Reading a mixed charged and greasy site on a DUF3253 domain-containing protein, one mutation at a time

The target is a DUF3253 domain-containing protein from Micrococcaceae, and the binder is a 78-residue helical minibinder. The chemical problem is that the target site mixes characters. Its helices present Arg4, Arg10 and Arg28 close to greasy residues such as Ala7, Leu12, Ile29 and Val30. Next to them runs a loop with Gly31, Gly32, Pro33, Asp34 and Glu35. A binder side chain may therefore meet a positive charge, a greasy patch or a negative charge within a short distance, and each position poses its own question: pair the charge, cover the grease, or stay neutral?

All of this is computational: the complexes are models, and the binding outcomes are predictions scored from those modelled interfaces, not measurements.

Target sequence: MGERIRATIRSLLSHRANTSICPSDVARIVGGPDEGWRKCMGQVRQIAAALAVQGEVVATQNGEPVEADGVKGPIRIRRRHPGE

Starting binder sequence: NEFSEDDQAVIDDLTDEFVAFRRRSKNKRAALRDYIRLIREQYGDVLSPRLLRRIIRRLRRTAVREAAANGGGGEEAA

In silico complex, binder last:
């Protein structure tokens, strides 16, 4: 599960049109188009937080960097910009 | 260019989900069309057109393979 989530985040963010994505974009792909994606949401946030610690992505809320699995409400996930 | 290992993981994941979707579908012949419509609706804004075309190609091949395995019982269906 975690490897699939990580690969999905990386794949989606590798496309130039995706300036940012949200956890549900990832979860819907990994967990399927039905209701299964809700079960993945916690793990998606955990993996996004781990990628952020590694310096690969940034999770944001209202434009500000946050810890993906430590905040309430919607977040965005984006590539880390050069110089961050 | 070529698809990354991460892109391949996405392709494989959606292919596996399609197989499961097809197995629970009452109309196997419509399952491919229905699943393609679903992924365009649900993921079309985040999947690149190039990656989506590759996924659809894999789904078409998979549907043929699944139909042969399930309906034909191998080569000797008759």
């Amino acid at each position: 599960m975690g490897e699939r989530i990580r690969a999905t985040i990386r794949s989606l963010l590798s496309h130039r049109a995706n300036t940012s994505i949200c956890p549900s974009d990832v979860a819907r792909i990994v967990g399927g188009p039905d209701e299964g994606w809700r079960k993945c949401m916690g793990q998606v946030r955990q993996i996004a937080a781990a990628l952020a610690v590694q310096g690969e992505v940034v999770a944001t809320q209202n434009g500000e960097p946050v810890e993906a699995d430590g905040v309430k409400g919607p977040i965005r996930i984006r590539r880390r910009h050069p110089g961050e | 260019n070529e698809f990354s290992e991460d892109d391949q993981a996405v392709i494989d994941d959606l292919t596996d989900e399609f197989v499961a979707f097809r197995r629970r579908s009452k109309n196997k012949r419509a399952a491919l069309r229905d699943y393609i419509r679903l992924i365009r609706e649900q993921y079309g804004d985040v999947l690149s057109p190039r990656l989506l075309r590759r996924i659809i190609r894999r789904l078409r091949r998979t549907a043929v393979r699944e139909a042969a395995a399930n309906g034909g019982g191998g080569e000797e269906a008759a």

In the starting model, binder helix 1 lies along the target's helices and reaches the loop, helix 2 covers Arg28, Ile29 and Pro33, and helix 3 sits mostly behind. Each trial changes the best design so far, and a mutation is carried forward only if it is predicted to improve on that design.

1. Trial 1 is D6E. With this mutation, the binder is predicted to bind the target far less tightly, so Asp6 stays. Asp6 is on helix 1 of the binder, against the target's Ala7, Arg10 and Ser11. Glu keeps the negative charge and adds length. The model finds no placement for Glu6 that can be trusted, so there are no new contacts to explain the drop. The extra length may be awkward here, but that is only a guess.

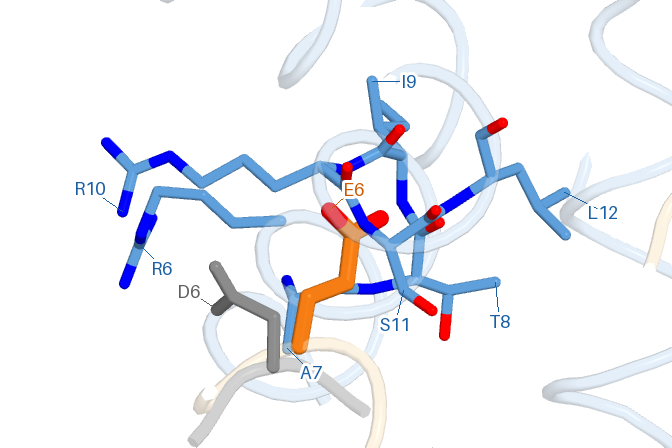
D6E modelled on the earlier design's pose, with the old side chain gray, the new one orange and target residues Arg6 to Leu12 blue. Only one of the repeated predictions is pictured each time, with dashes for its possible hydrogen bonds; the description keeps to bonds found in a majority of the models.

2. Trial 2 is D13M. Following this mutation, the target is predicted to be bound far better than by the best design so far, and Met13 is carried forward. Asp13, on helix 1, forms a salt bridge with the target's Arg4. Met13 gives that up and instead packs against both Arg4 and Val30. The likely reason is that a greasy side chain suits Val30, which a charged one cannot use well.

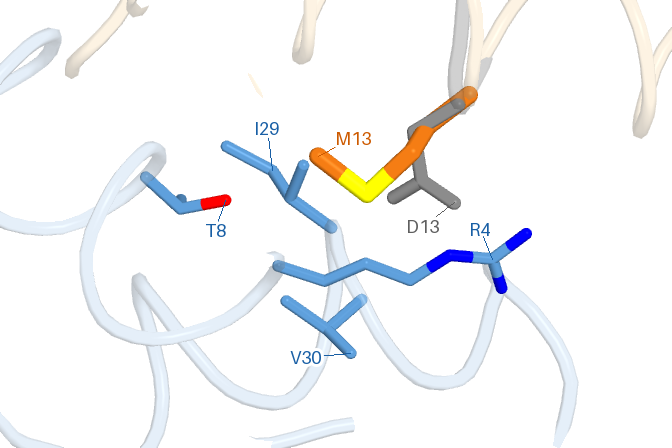
D13M, with target residues Arg4, Thr8, Ile29 and Val30.

3. Trial 3 is E17V. Under this variant, interaction with the target is predicted to be disfavoured, and Glu17 stays. Glu17 is further along helix 1, packed on the target's Pro33 with its negative charge uncomfortably near Asp34. Val17 removes that clash of like charges and still packs on Pro33. On contacts alone this should help, so the contacts do not explain the result.

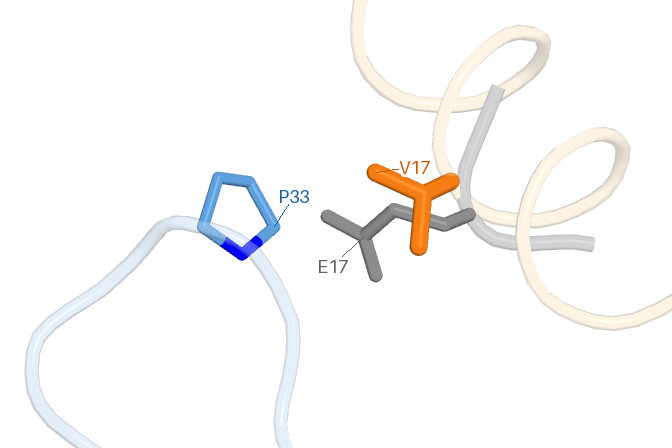
E17V, with target residue Pro33.

4. Trial 4 is L51A. Scoring this mutation suggests much poorer binding to the target, and Leu51 stays. Leu51 is on helix 3 and makes only marginal contact with the target's Ser11; Ala51 makes no lasting contact at all. Elsewhere, Asp7 gains a hydrogen bond to His15 and Tyr35 packs on Pro33, while Glu17 loses Pro33. So small a direct loss doesn't account for so large a drop. Leu51 may matter more for holding the binder's own helices together, though the contacts cannot show that.

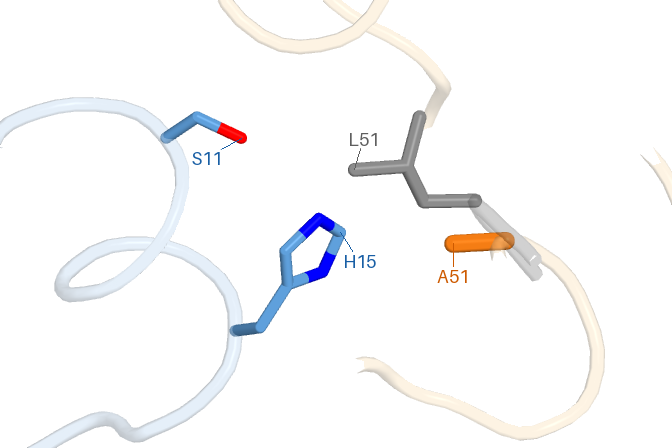
L51A, with target residues Ser11 and His15.

5. Trial 5 is V10A. In silico, this mutation should lower affinity for the target by a wide margin, and Val10 stays. Val10 is on helix 1 and packs on the target's Thr8. Ala is also nonpolar but smaller, so it can fill less space. The model gives no reliable placement for Ala10, which leaves lost packing as a plausible reason, not a demonstrated one.

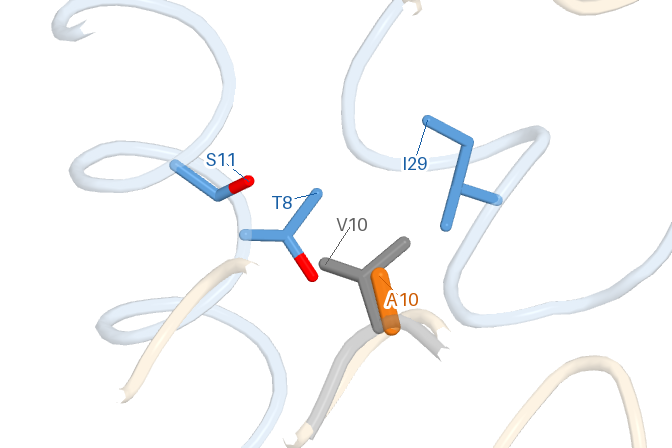
V10A modelled on the earlier design's pose, with target residues Thr8, Ser11 and Ile29.

6. Trial 6 is Y43I. Its predicted standing against the best design so far: it outperforms it, by a clear but not a large margin, and Ile43 is carried forward. Tyr43, on helix 2, packs on the target's Arg28 and Ile29, and its side chain hydrogen-bonds to the backbone of Arg28. Ile43 loses the hydrogen bond but keeps both packing partners. Around it, Val10 and Leu14 now pack on Ile29, and Glu17 shifts from Pro33 to Gly31. A compact, fully greasy side chain probably suits Ile29 better than a polar-tipped ring.

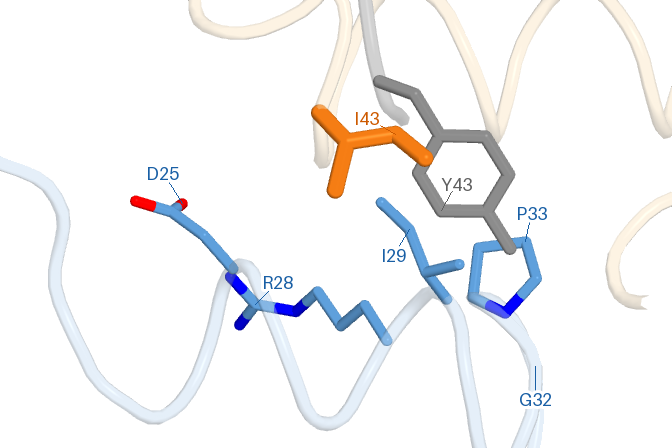
Y43I, with target residues Asp25, Arg28, Ile29, Gly32 and Pro33.

7. Trial 7 is Q42Y. With this mutation, the binder is predicted to bind the target less tightly, and Gln42 stays. Gln42, next to Ile43 on helix 2, packs on the target's Arg28 and Pro33 and hydrogen-bonds to Arg28. Tyr42 keeps the packing but not the hydrogen bond. Nearby, Val10 loses Ile29, Glu17 trades Gly31 for Pro33, and Phe21 loses Asp34. The larger ring may be disturbing its neighbours.

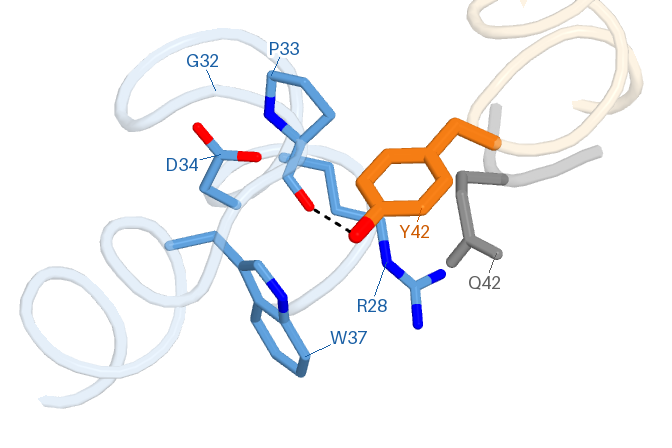
Q42Y, with target residues Arg28, Gly32, Pro33, Asp34 and Trp37.

8. Trial 8 is D6N. Following this mutation, the target is predicted to be bound about as well as by the best design so far, so Asp6 stays. Asn is close to Asp in size but carries no charge, and it packs on the same target residues: Ala7, Arg10 and Ser11. The negative charge, even this near Arg10, seems to add little.

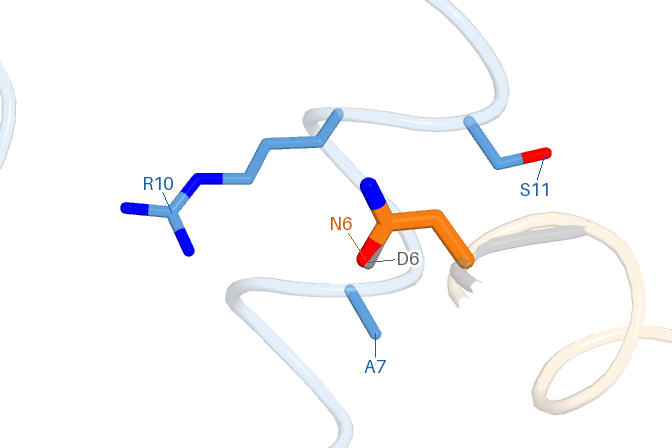
D6N, with target residues Ala7, Arg10 and Ser11.

9. Trial 9 is E17Q. Under this variant, interaction with the target is predicted to be essentially unaffected, and Glu17 stays. Glu17 now packs on the target's Gly31 and Gly32; Gln17 keeps Gly32 only. Gln is similar in size but neutral, so a charge at this spot appears to be neither needed nor especially harmful.

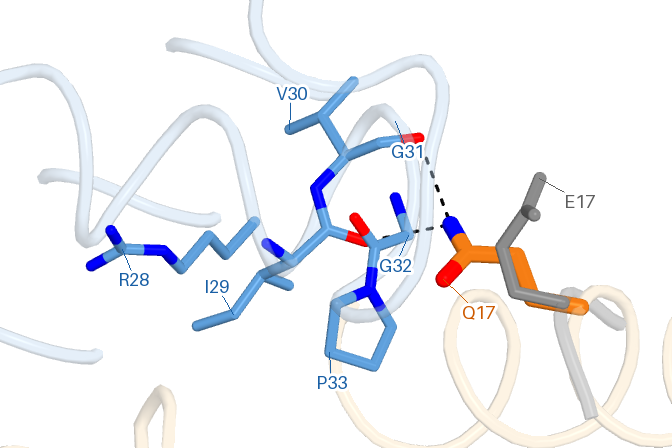
E17Q, with target residues Arg28, Ile29, Val30, Gly31, Gly32 and Pro33.

10. Trial 10 is Q42K. Scoring this mutation suggests practically unchanged binding to the target, and Gln42 stays. Lys42 loses the hydrogen bond to the target's Arg28 and only grazes Arg28 and Pro33, while Leu38 loses its packing on Pro33. Lys also brings a positive charge near Arg28. That these losses cost so little suggests the Gln42 hydrogen bond is not essential, so its absence alone is a poor explanation for the Tyr42 result.

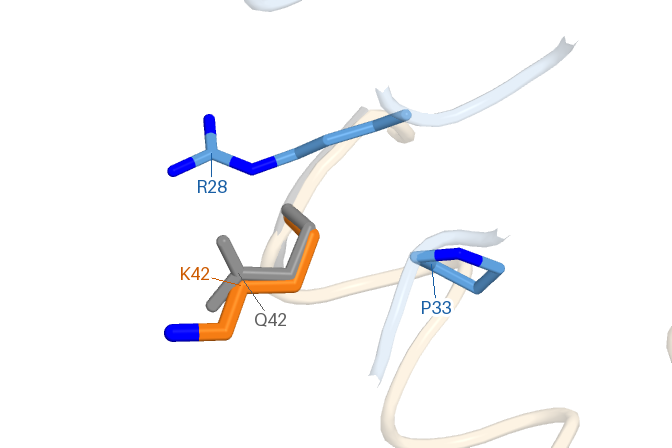
Q42K, with target residues Arg28 and Pro33.

11. Trial 11 is D6E again, now in a binder that carries Met13 and Ile43. In silico, it should not noticeably alter affinity for the target, and Asp6 stays. This time Glu6 has a settled placement, packing on the target's Ala7 and Ser11 but no longer on Arg10. The same mutation looked very damaging in the starting design, so its predicted effect depends on the surrounding binder. The contacts don't say why.

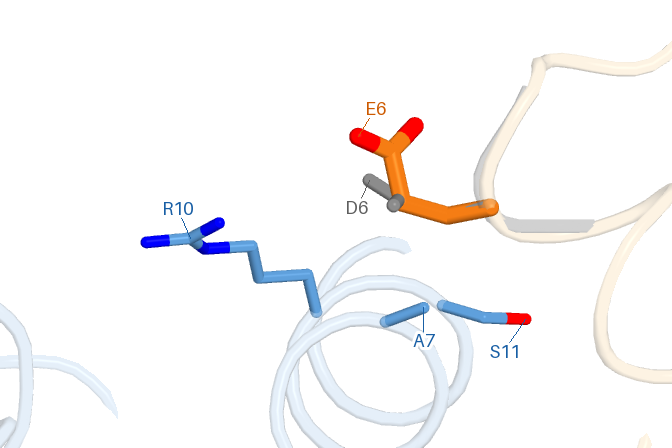
D6E in the later design, with target residues Ala7, Arg10 and Ser11.

12. Trial 12 is I43Q. Its predicted standing against the best design so far: it underperforms it, and Ile43 stays. Gln43 still packs on the target's Ile29 but loses Arg28. Gln42 gains a side-chain hydrogen bond to the backbone of Pro33, while Val10, Glu17 and Phe21 lose Ile29, Gly31 and Asp34 respectively. A polar side chain is probably a poor match for Ile29.

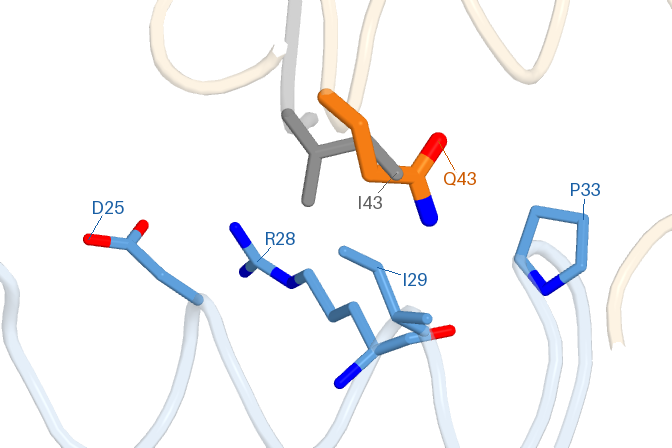
I43Q, with target residues Asp25, Arg28, Ile29 and Pro33.

13. Trial 13 is F21L. With this mutation, the binder is predicted to bind the target about as tightly as before, and Phe21 stays. Phe21, late on helix 1, packs on the target's Asp34; Leu21 has no lasting contact. The model also loses the Arg24 salt bridge with Asp34, Glu17 on Gly31 and Gln42 on Arg28. The contacts would suggest a penalty, so they don't explain the tie. Perhaps this edge of the interface contributes little.

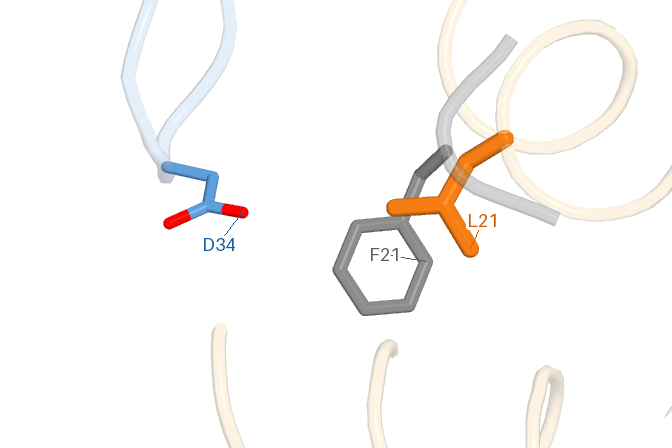
F21L, with target residue Asp34.

14. Trial 14 is M13W. Following this mutation, the target is predicted to be bound far worse than by the best design so far, and Met13 stays. Trp13 still packs on the target's Arg4 but loses Val30. Trp is greasy too, so greasiness alone isn't enough; its bulk is the likely problem.

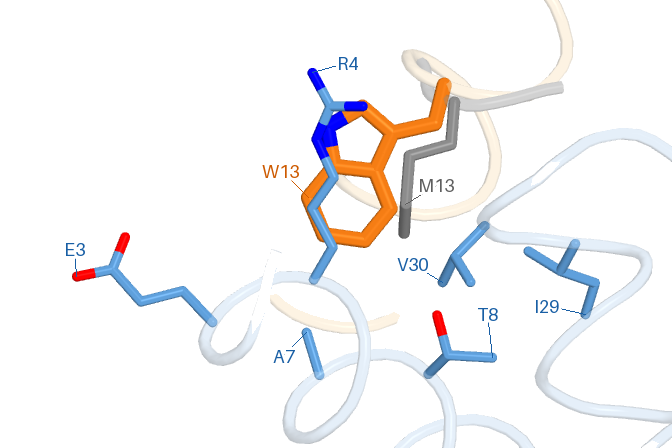
M13W, with target residues Glu3, Arg4, Ala7, Thr8, Ile29 and Val30.

15. Trial 15 is E17L. Under this variant, interaction with the target is predicted to be more or less unaffected, and Glu17 stays. Leu17 packs on the target's Gly31 and Gly32, just as Glu17 does. With the contacts preserved, swapping charge for grease seems to make little difference here.

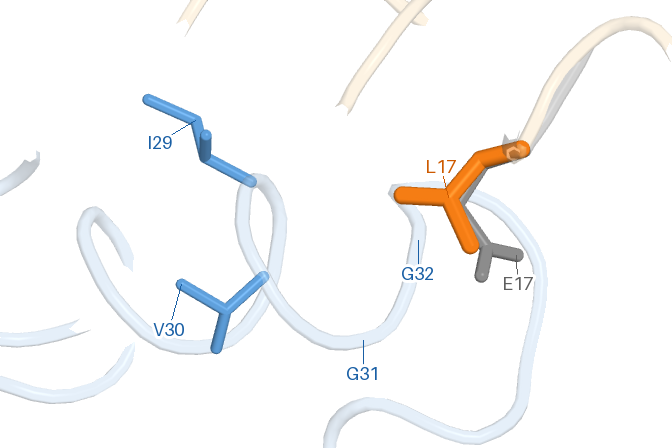
E17L, with target residues Ile29, Val30, Gly31 and Gly32.

16. Trial 16 is V46R. Scoring this mutation suggests roughly unchanged binding to the target, and Val46 stays. Val46, on helix 2, packs on the target's Leu12 and Asp25, and its backbone hydrogen-bonds to Asn18. Arg46 keeps that backbone bond and the Asp25 packing, and its side chain adds hydrogen bonds to Asn18 and to the backbone of Ser20. It loses Leu12 and sits near the like-charged Arg76. Gains and losses may simply cancel.

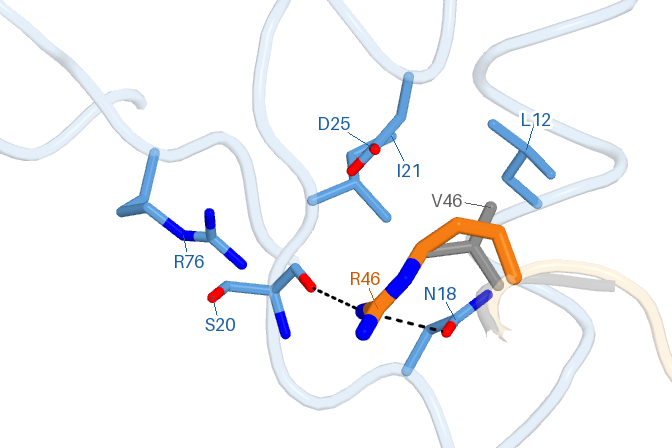
V46R, with target residues Leu12, Asn18, Ser20, Ile21, Asp25 and Arg76.

The best design overall is the starting binder with D13M and Y43I, predicted to bind far better than the start.

Final binder sequence: NEFSEDDQAVIDMLTDEFVAFRRRSKNKRAALRDYIRLIREQIGDVLSPRLLRRIIRRLRRTAVREAAANGGGGEEAA

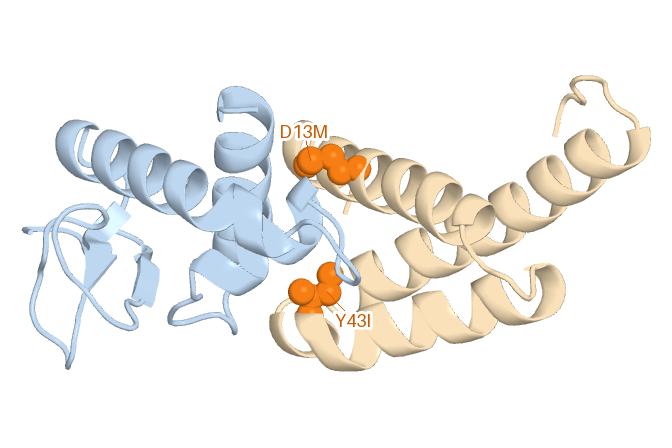
The whole final complex, with the target pale blue, the binder pale orange and the side chains that differ from the start shown as orange spheres.

So what does this target want from a binder? The predictions favor greasy side chains of the right size facing Ile29 and Val30. At position 13, that means Met: Asp pairs with Arg4 but does far worse, and Trp appears too bulky. At position 43, Ile beats both Tyr and Gln, so a hydrogen bond to the Arg28 backbone is not worth keeping at the expense of a compact greasy fit. Keep Val10 and Leu51 as well; trimming either to Ala is predicted to be costly, though the contacts do not prove why.

Other positions look more forgiving. Position 42 accepts Gln or Lys but not Tyr. Position 46 accepts Val or Arg. Position 21 accepts Phe or Leu. Position 17 accepts Glu, Gln or Leu; Val did worse there, but in an earlier design. Position 6 accepts Asp or Asn, and Glu only in the later design, so retest a failed mutation once its surroundings change. Above all, avoid buying a charge pair or hydrogen bond with a poorer greasy fit at the center of this site.